# Reading a Helix-and-Strand Surface: A Minibinder for a Longin Domain

Our target is the first Longin domain-containing protein of the FUZ/MON1/HPS1 type from *Hexamita inflata*, and the sequence here may be one domain of it. The site mixes two kinds of surface. Helical residues offer greasy side chains, Leu32, Phe36, Leu39 and Phe42, interrupted by polar ones such as Asn34, Gln45 and Thr46. Beside them runs a strand, Lys53 to Lys58, whose backbone can pair with another strand. A binder has to cover the grease, satisfy the polar groups and respect the lysines, all at once.

Target sequence: MIHRLVYYLDTQKSPICDLSFTKDIVSDVGALMNTFKALQKFSAQTAHQNLVKTQFIKNQQTYSAVIFFKENQTALFVVSEATDAFEQKLQKVSEKMFNLKQNERIREEVVEVLKNELE

The binder is a 67-residue minibinder: a short strand, then three helices.

Starting design: QDEIVFFDLRDQLEKILERAEDESKSEIVRRMKEAMKEIREDFSNDEFGREIIRILRSIIREFLLRN

This is the structural model for those sequences.
């Protein structure tokens, strides 16, 4: 189950799109983005590797953050459970999403990619 | 105020750092210090920030003790 998708450029303060599918896990998308930008900066600068997955607890519930990267683009998924099969579906979504044109319809196109890949 | 707890983040970052051990310790330490400086400049005291800074500091301390 996807709770949230935040699609952003690492050089910008605002996301390209921010989709919430369940109750707000984090009301401040800026805080969420800044956290994962900081973690990525640490891992990339220190060890030349990307942090791609971590788990966290909020309000006594466990979530997985699953993260995909292409160039300066980041797709941050917050999900309940990240099985290997589900992560493969999320990878396909991110690959298609990263190829979309950056225009005023990007949110609608991201939603369409999600529907087609997650059925 | 709602706090977030990252319970596996230390393990994930330690795995990443183990792959960096092919490089000199002094260079890894320099990059850690520079990354932390940039993170602190960009990072405010919010619901995520205190936990992340605590974890990152702990990782750096353990790396220094090990090496």
């Amino acid at each position: 189950m996807i709770h949230r998708l935040v699609y952003y450029l690492d050089t910008q303060k605002s996301p390209i799109c921010d989709l919430s599918f369940t109750k707000d896990i984090v009301s401040d998308v800026g805080a969420l983005m800044n956290t994962f930008k900081a973690l990525q900066k640490f891992s990339a600068q220190t060890a030349h590797q990307n942090l791609v997955k971590t788990q966290f607890i909020k309000n006594q519930q466990t979530y997985s953050a699953v993260i995909f990267f292409k160039e300066n683009q980041t797709a941050l998924f917050v999900v309940s459970e990240a099985t290997d099969a589900f992560e493969q579906k999320l990878q396909k979504v991110s690959e298609k999403m990263f190829n979309l044109k950056q225009n005023e319809r990007i949110r609608e196109e991201v939603v369409e990619v999600l529907k087609n890949e997650l059925e | 105020q709602d706090e977030i707890v990252f319970f596996d983040l230390r393990d994930q970052l330690e795995k990443i750092l183990e792959r960096a051990e092919d490089e000199s310790k002094s260079e890894i330490v320099r990059r850690m210090k520079e990354a932390m400086k940039e993170i602190r400049e960009d990072f405010s005291n919010d619901e995520f920030g205190r936990e992340i800074i605590r974890i990152l500091r702990s990782i750096i301390r353990e790396f220094l003790l090990r090496n």

Nobody has measured binding here; every structure and every outcome I describe is computed by a prediction model.

## 1. Candidate I39V/E47D/F48N

We begin on the binder's second and third helices. Ile39 rests against target Ala38, Glu47 forms a salt bridge with target Lys58, and Phe48 covers target Val26 and Leu32. The changes are I39V, E47D and F48N.

Introduced into the running best, I39V/E47D/F48N is predicted to produce a loss in binding to the target, so the starting design stays. Val39 keeps Ala38, but Asp47 has no steady partner and Asn48 only grazes Ala31 and Thr35. A likely reason is that a small polar side chain at 48 cannot replace a greasy aromatic one, though the three changes are not separated.

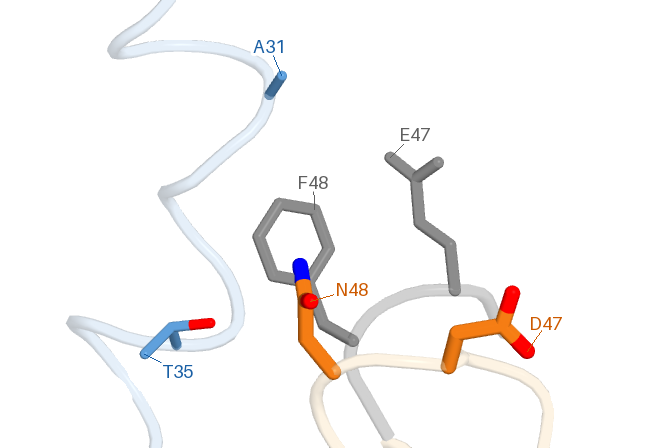
F48N and E47D, with the old side chains in gray, the new ones in orange, and target residues Ala31 and Thr35 in blue. These views use one predicted model apiece and draw its polar contacts as dashes; the text counts only contacts that most of the models share.

## 2. Candidate I28Q/M32P

Both changes sit on helix 2. Ile28 makes slight contact with target Thr46, while Met32 lies against target Phe42. They become glutamine and proline.

Once the I28Q/M32P variant is adopted, the binder is predicted to bind the target more loosely, and the running best is kept. The model does not settle on a dependable placement for either new residue, so there are no contacts to interpret. Proline is a poor fit inside a helix, which may contribute.

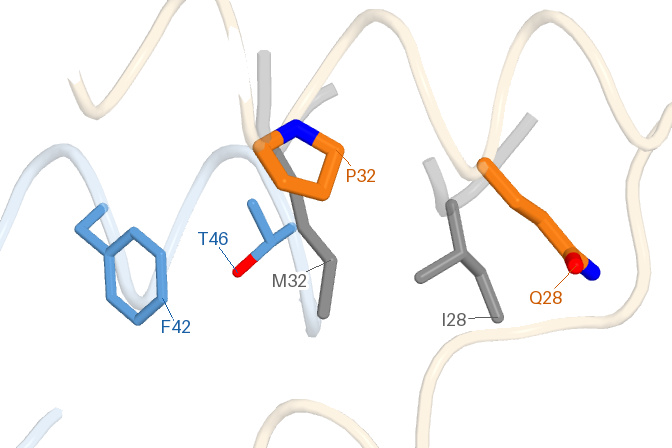
M32P and I28Q, shown with target residues Phe42 and Thr46.

## 3. Candidate V5A/A35E

Val5, on the strand, pairs backbone to backbone with target Ile57. Ala35, on helix 2, is only marginally in touch with target Phe42. The changes are V5A and A35E.

The interaction made by the V5A/A35E variant is predicted to lose strength against the running best, which again stands. Yet Ala5 keeps the backbone pairing, and Glu35 gains a salt bridge with target Lys41 as well as contact with Ala38. The contacts do not explain the loss. The lesson is caution: a new salt bridge in a model is no guarantee of a better predicted binder.

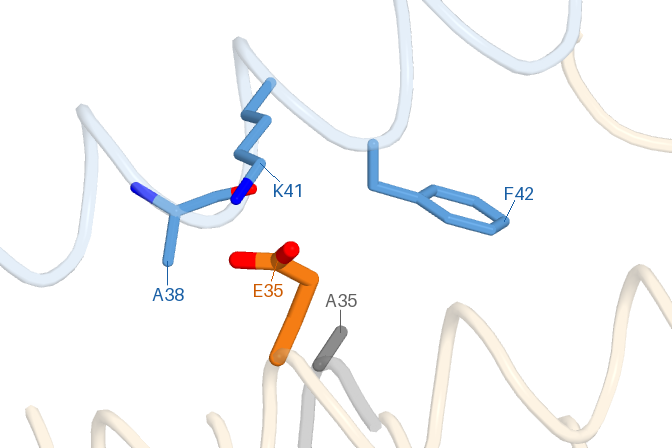
A35E, shown with target residues Ala38, Lys41 and Phe42.

## 4. Candidate L9A

Now a single change, at the start of helix 1. Leu9 fills in against two target leucines, Leu39 and Leu51, and L9A trims it to a methyl group.

L9A yields a binder that, compared to the running best, is predicted to grip the target less firmly. It is not carried forward. Ala9 still meets Leu39, and its backbone gains a hydrogen bond to Thr54, but Leu51 is lost. So is the backbone pairing between binder Phe7 and target Gln55. The probable cause is lost greasy contact, which the extra hydrogen bond does not repay.

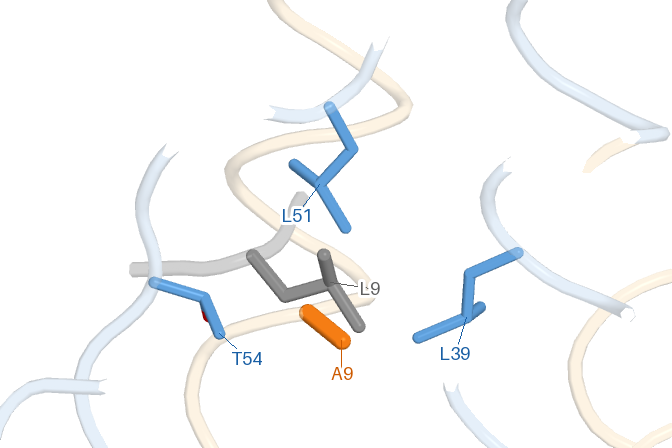
L9A, shown with target residues Leu39, Leu51 and Thr54.

## 5. Candidate I16Q/E23K/F48V

Ile16, on helix 1, touches target Ser43 and Ala47. Glu23, in a loop, has no steady contact. Phe48 again covers Val26 and Leu32. The changes are I16Q, E23K and F48V.

Binding to the target is what is examined for the I16Q/E23K/F48V variant, and the predicted result is a loss relative to the running best, which remains in place. Gln16 hydrogen-bonds to Ser43 and to the backbone of Asn50, Lys23 reaches His48, and Val48 settles on Thr35. The salt bridge from binder Glu47 to Lys58 disappears. Less greasy surface at 16 and 48 is a plausible cause, but the share owed to each change is unknown.

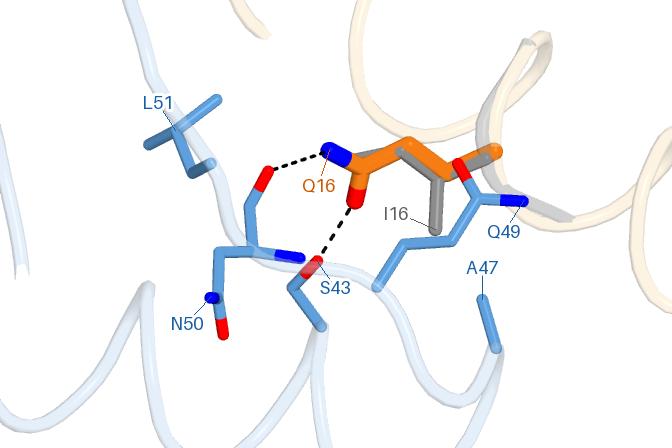
I16Q, shown with target residues Ser43, Ala47, Gln49, Asn50 and Leu51.

## 6. Candidate A35W/L56M

We return to position 35, this time with bulk. Ala35 lightly meets target Phe42, and Leu56, on helix 3, lightly meets target Leu39. The changes are A35W and L56M.

Introduced into the running best, A35W/L56M is predicted to produce a loss in binding to the target, and the running best does not move. Trp35 does find plenty to touch: Ala38, Leu39 and Phe42. Met56 finds nothing steady, and binder Leu9 loses Leu51. Perhaps the large tryptophan costs contact elsewhere, though L56M could also be involved.

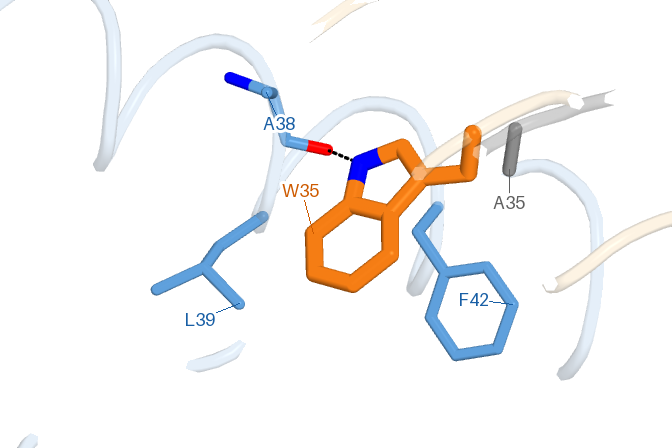
A35W, shown with target residues Ala38, Leu39 and Phe42.

## 7. Candidate E34I/E38K/F48Q

On helix 2, Glu34 has no steady contact and Glu38 forms a salt bridge with target Lys41. Phe48 still covers Val26 and Leu32. The changes are E34I, E38K and F48Q.

Once the E34I/E38K/F48Q variant is adopted, the binder is predicted to bind the target more loosely, so it is set aside. Ile34 now lies on Gln45, Lys38 hydrogen-bonds to Gln45, and Gln48 has only faint contact with Ala31 and Thr35. Two likely costs are the lost attraction to Lys41 and the lost aromatic at 48, but this candidate cannot rank them.

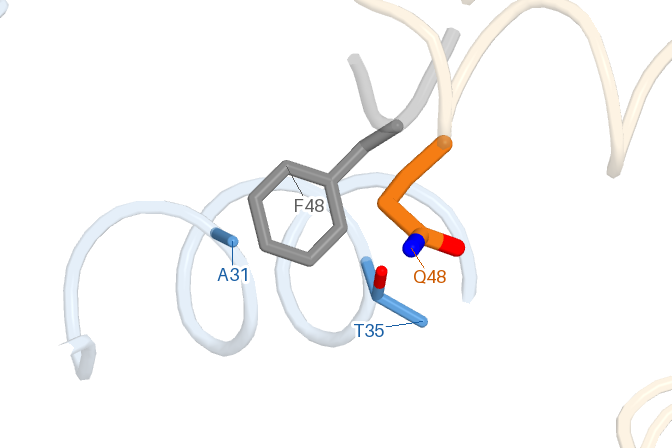
F48Q, shown with target residues Ala31 and Thr35.

## 8. Candidate E3D/R19K/I52A

Glu3 sits loosely near target Ile57 and Lys58. Arg19, on helix 1, lies along target Gln49. Ile52, on helix 3, covers target Thr35 and Leu39. The changes are E3D, R19K and I52A.

The interaction made by the E3D/R19K/I52A variant is predicted to gain strength over the running best, and all three changes are carried forward. Asp3 and Lys19 largely keep their neighbors, charge for charge. Ala52 keeps Leu39 but gives up Thr35, while the backbone of binder Gly49 gains a hydrogen bond to Thr35. The smaller alanine may make room for that bond; still, the gain belongs to the trio.

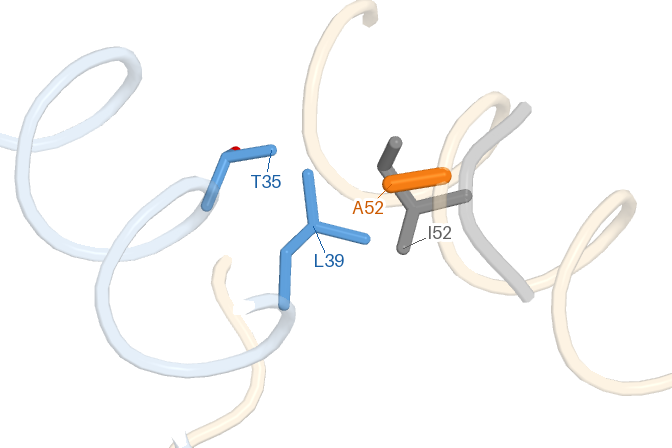
I52A, shown with target residues Thr35 and Leu39.

## 9. Candidate E23K

E23K now comes alone. In the running best, Glu23 has only slight contact with target His48.

E23K yields a binder that, compared to the running best, is predicted to grip the target more firmly, and it is carried forward. Lys23 lies against Thr46, and the whole pose shifts. Binder Gln12 gains a hydrogen bond to the backbone of Lys53, Leu13 reaches Phe42, and Ile16 trades Gln49 and Leu51 for Thr46. The reversed charge may favor this new placement, but the contacts do not say how.

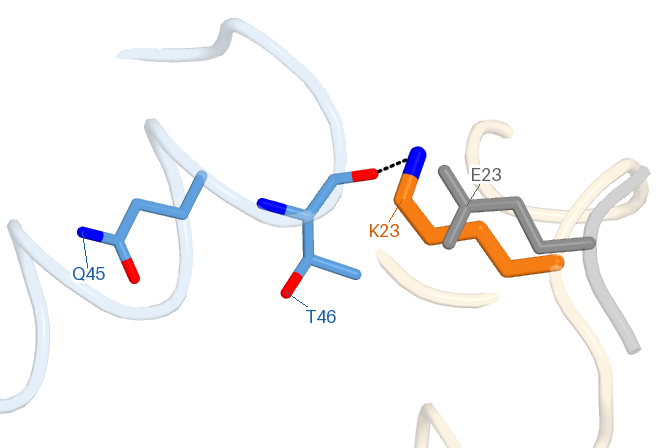
E23K, shown with target residues Gln45 and Thr46.

## 10. Candidate R31I/F43A/F48V

Arg31, on helix 2, lies on target Phe42 and Gln45, and its side chain hydrogen-bonds to the backbone of Gln45. Phe43 touches Gly30, Ala31 and Asn34. Phe48 now reaches Phe56 as well as Val26 and Leu32. The changes are R31I, F43A and F48V.

Binding to the target is what is examined for the R31I/F43A/F48V variant, and the predicted result is a loss relative to the running best, which is retained. Ile31 keeps both neighbors but not the hydrogen bond. Ala43 hardly meets Thr35. Val48 keeps Val26 and Leu32, adds Thr35 and loses Phe56. Isoleucine cannot hydrogen-bond through its side chain, a likely part of the cost.

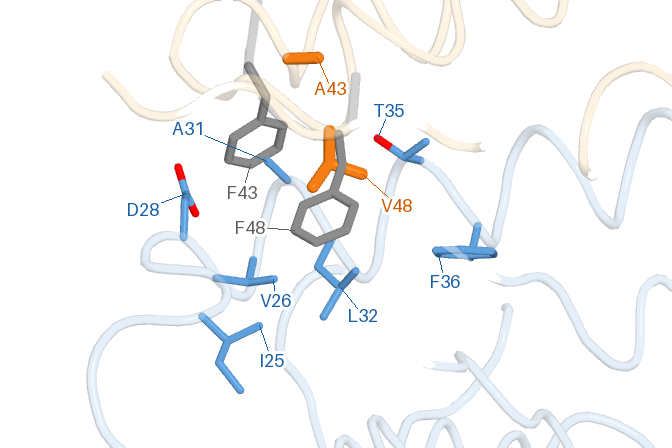
F48V and F43A, shown with target residues Ile25, Val26, Asp28, Ala31, Leu32, Thr35 and Phe36.

## 11. Candidate Q1K/K19F/R31K

Gln1 is free of the target. Lys19 hydrogen-bonds to target Gln49 and lies against it. Arg31 holds Phe42 and Gln45 as before. The changes are Q1K, K19F and R31K.

Introduced into the running best, Q1K/K19F/R31K is predicted to produce a loss in binding to the target, and nothing is carried forward. Lys1 comes just within reach of Asn59. Phe19 covers Gln49 without the hydrogen bond. Lys31 keeps Phe42 and hydrogen-bonds to Gln45, but no longer to its backbone. Pairing a greasy phenylalanine with a polar glutamine is one plausible weakness among three changes.

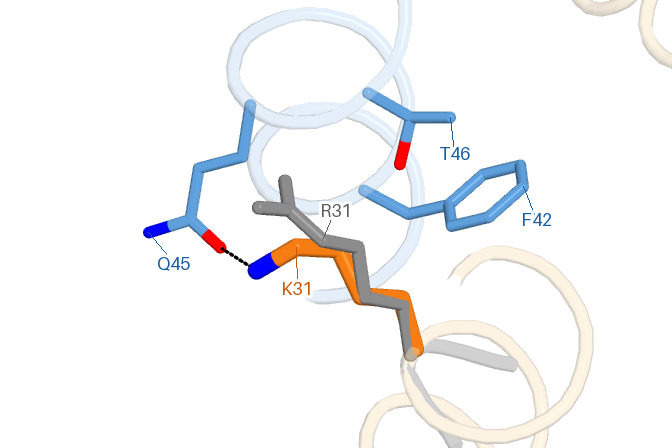
R31K, shown with target residues Phe42, Gln45 and Thr46.

## 12. Candidate D2R

Asp2 lies near the start of the chain, in light contact with target Lys58 and Asn59. D2R reverses its charge.

Once the D2R variant is adopted, the binder is predicted to bind the target about as before. The running best therefore keeps Asp2. Arg2 makes no steady contact, so the likely reading is that this position lies too far out to matter much.

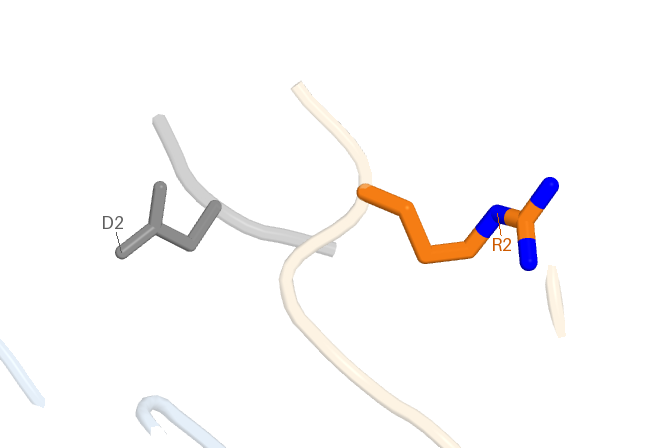
D2R, with no target residue close enough to be drawn.

## 13. Candidate V5L/R31M/E47Q

Three familiar positions return: Val5 pairing with Ile57, Arg31 on Phe42 and Gln45, and Glu47 bridging to Lys58. The changes are V5L, R31M and E47Q.

The interaction made by the V5L/R31M/E47Q variant is predicted to lose strength against the running best, which is kept. Leu5 preserves the backbone pairing. Met31 covers Phe42, Gln45 and Thr46 but loses the hydrogen bond, and Gln47 stays only loosely near Lys58. Losing charge at 47 probably weakens the attraction to that lysine, though the changes arrive together.

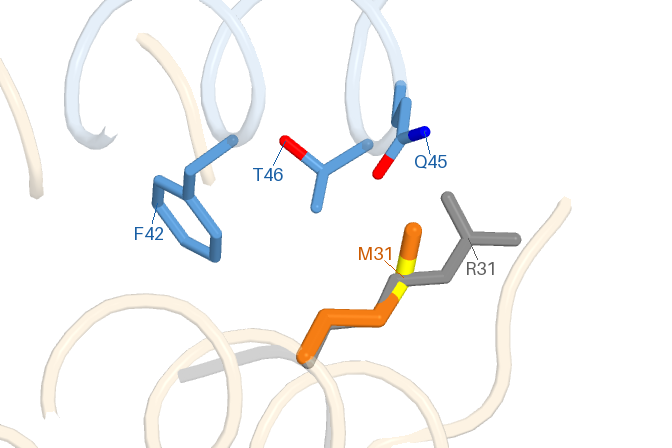
R31M, shown with target residues Phe42, Gln45 and Thr46.

## 14. Candidate F48V

Position 48 finally stands alone. Phe48 covers Val26, Leu32 and Phe56, and F48V keeps it greasy but makes it smaller.

F48V yields a binder that, compared to the running best, is predicted to grip the target less firmly, so Phe48 stays. Val48 holds Val26 and Leu32 and adds Thr35, but Phe56 is gone. The backbone bond from Gly49 to Thr35 goes too. Greasiness alone seems not to be enough; the size of the aromatic ring probably counts.

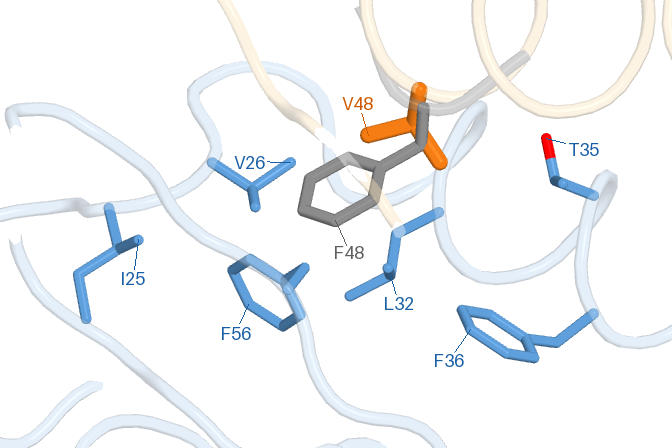
F48V, shown with target residues Ile25, Val26, Leu32, Thr35, Phe36 and Phe56.

## 15. Candidate F7V/F43A

Phe7 pairs its backbone with target Gln55, and its side chain meets Gln55, Ile57 and Thr62. Phe43 sits on Gly30, Ala31 and Asn34. The changes are F7V and F43A.

Binding to the target is what is examined for the F7V/F43A variant, and the predicted result is a gain over the running best. Both changes are carried forward. Val7 keeps the backbone pairing and swaps Thr62 for Phe56. Ala43 has no steady contact, yet binder Gln12 gains a hydrogen bond to Thr54. Phe43 had small or polar neighbors, so losing it may cost little, but the pair shares the credit.

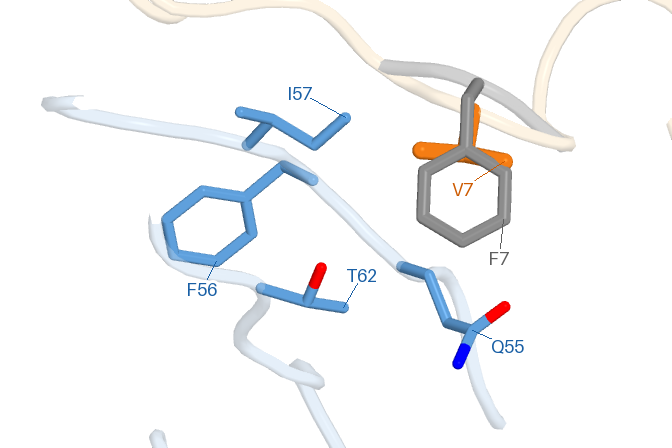
F7V, shown with target residues Gln55, Phe56, Ile57 and Thr62.

## 16. Candidate F48T

Phe48 now lies on target Leu32 and Phe56. F48T makes it small and partly polar.

Introduced into the running best, F48T is predicted to produce a loss in binding to the target, and Phe48 is kept. Thr48 touches Leu32 and Thr35 but not Phe56. The inference matches the valine result: a small side chain gives up aromatic contact.

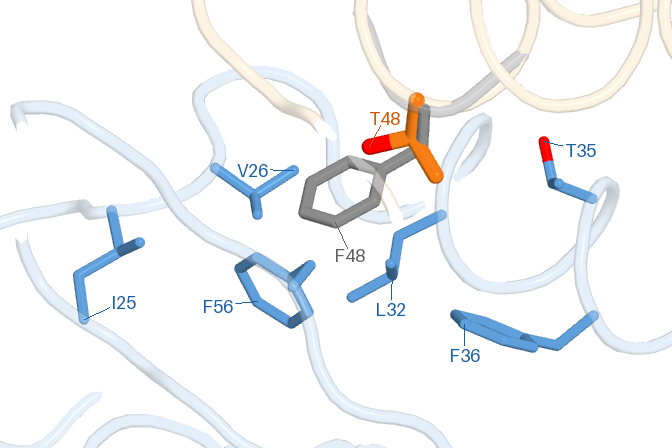
F48T, shown with target residues Ile25, Val26, Leu32, Thr35, Phe36 and Phe56.

## 17. Candidate Q1S/I4F/D42K

Gln1 and Asp42 have no steady contact. Ile4, on the strand, lies against target Phe56 and Lys58. The changes are Q1S, I4F and D42K.

Once the Q1S/I4F/D42K variant is adopted, the binder is predicted to bind the target more tightly, and it becomes the running best. Ser1 remains free, Phe4 keeps Phe56 and Lys58, and Lys42 now meets Asn34. Asp3 pairs its backbone with Asn59, while Asp8 loses its hydrogen bond to Thr54. An aromatic ring facing Phe56 is a plausible benefit, but the three changes are not separated.

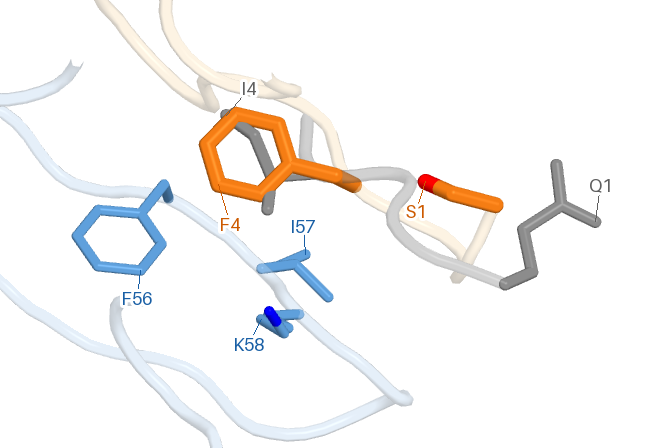
I4F and Q1S, shown with target residues Phe56, Ile57 and Lys58.

## The overall best

The last candidate is the overall best, predicted to bind far more tightly than the starting design.

Final design: SDDFVFVDLRDQLEKILEKAEDKSKSEIVRRMKEAMKEIREKASNDEFGREAIRILRSIIREFLLRN

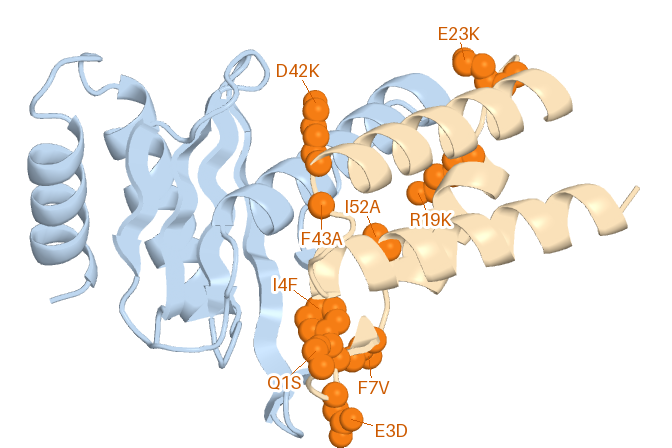
The whole final complex, target in pale blue and binder in pale orange, with side chains that differ from the start as orange spheres.

## What this target wants from a binder

The predictions favor, first, a large aromatic at binder position 48, over target Leu32 and Phe56. Valine and threonine each lose there on their own, and asparagine and glutamine lose in company. Leucine at 9 is similarly supported by a single change: it needs enough greasy bulk to reach Leu39 and Leu51.

Along the strand, keep the backbone pairing with Ile57 and Gln55. Phenylalanine at 4 and valine at 7 both belong to improved combinations. Pairing alone is not sufficient, since candidates with alanine or leucine at 5 keep it and still lose, alongside other changes.

Charge needs placing with care. Lysine at 23 helps by itself. Glutamate at 47 suits Lys58, and glutamate at 38 suits Lys41, though their replacements were only tried in groups. Arginine at 31 combines contact with Phe42 and a hydrogen bond to the backbone of Gln45; isoleucine, lysine and methionine all appear there in losing combinations.

Small alanines at 43 and 52 are compatible with improvement. Be wary of proline at 32, and of glutamate or tryptophan at 35, remembering that each was tried with a partner. Above all, do not simply count new contacts: several candidates gain them and are still predicted to bind less well.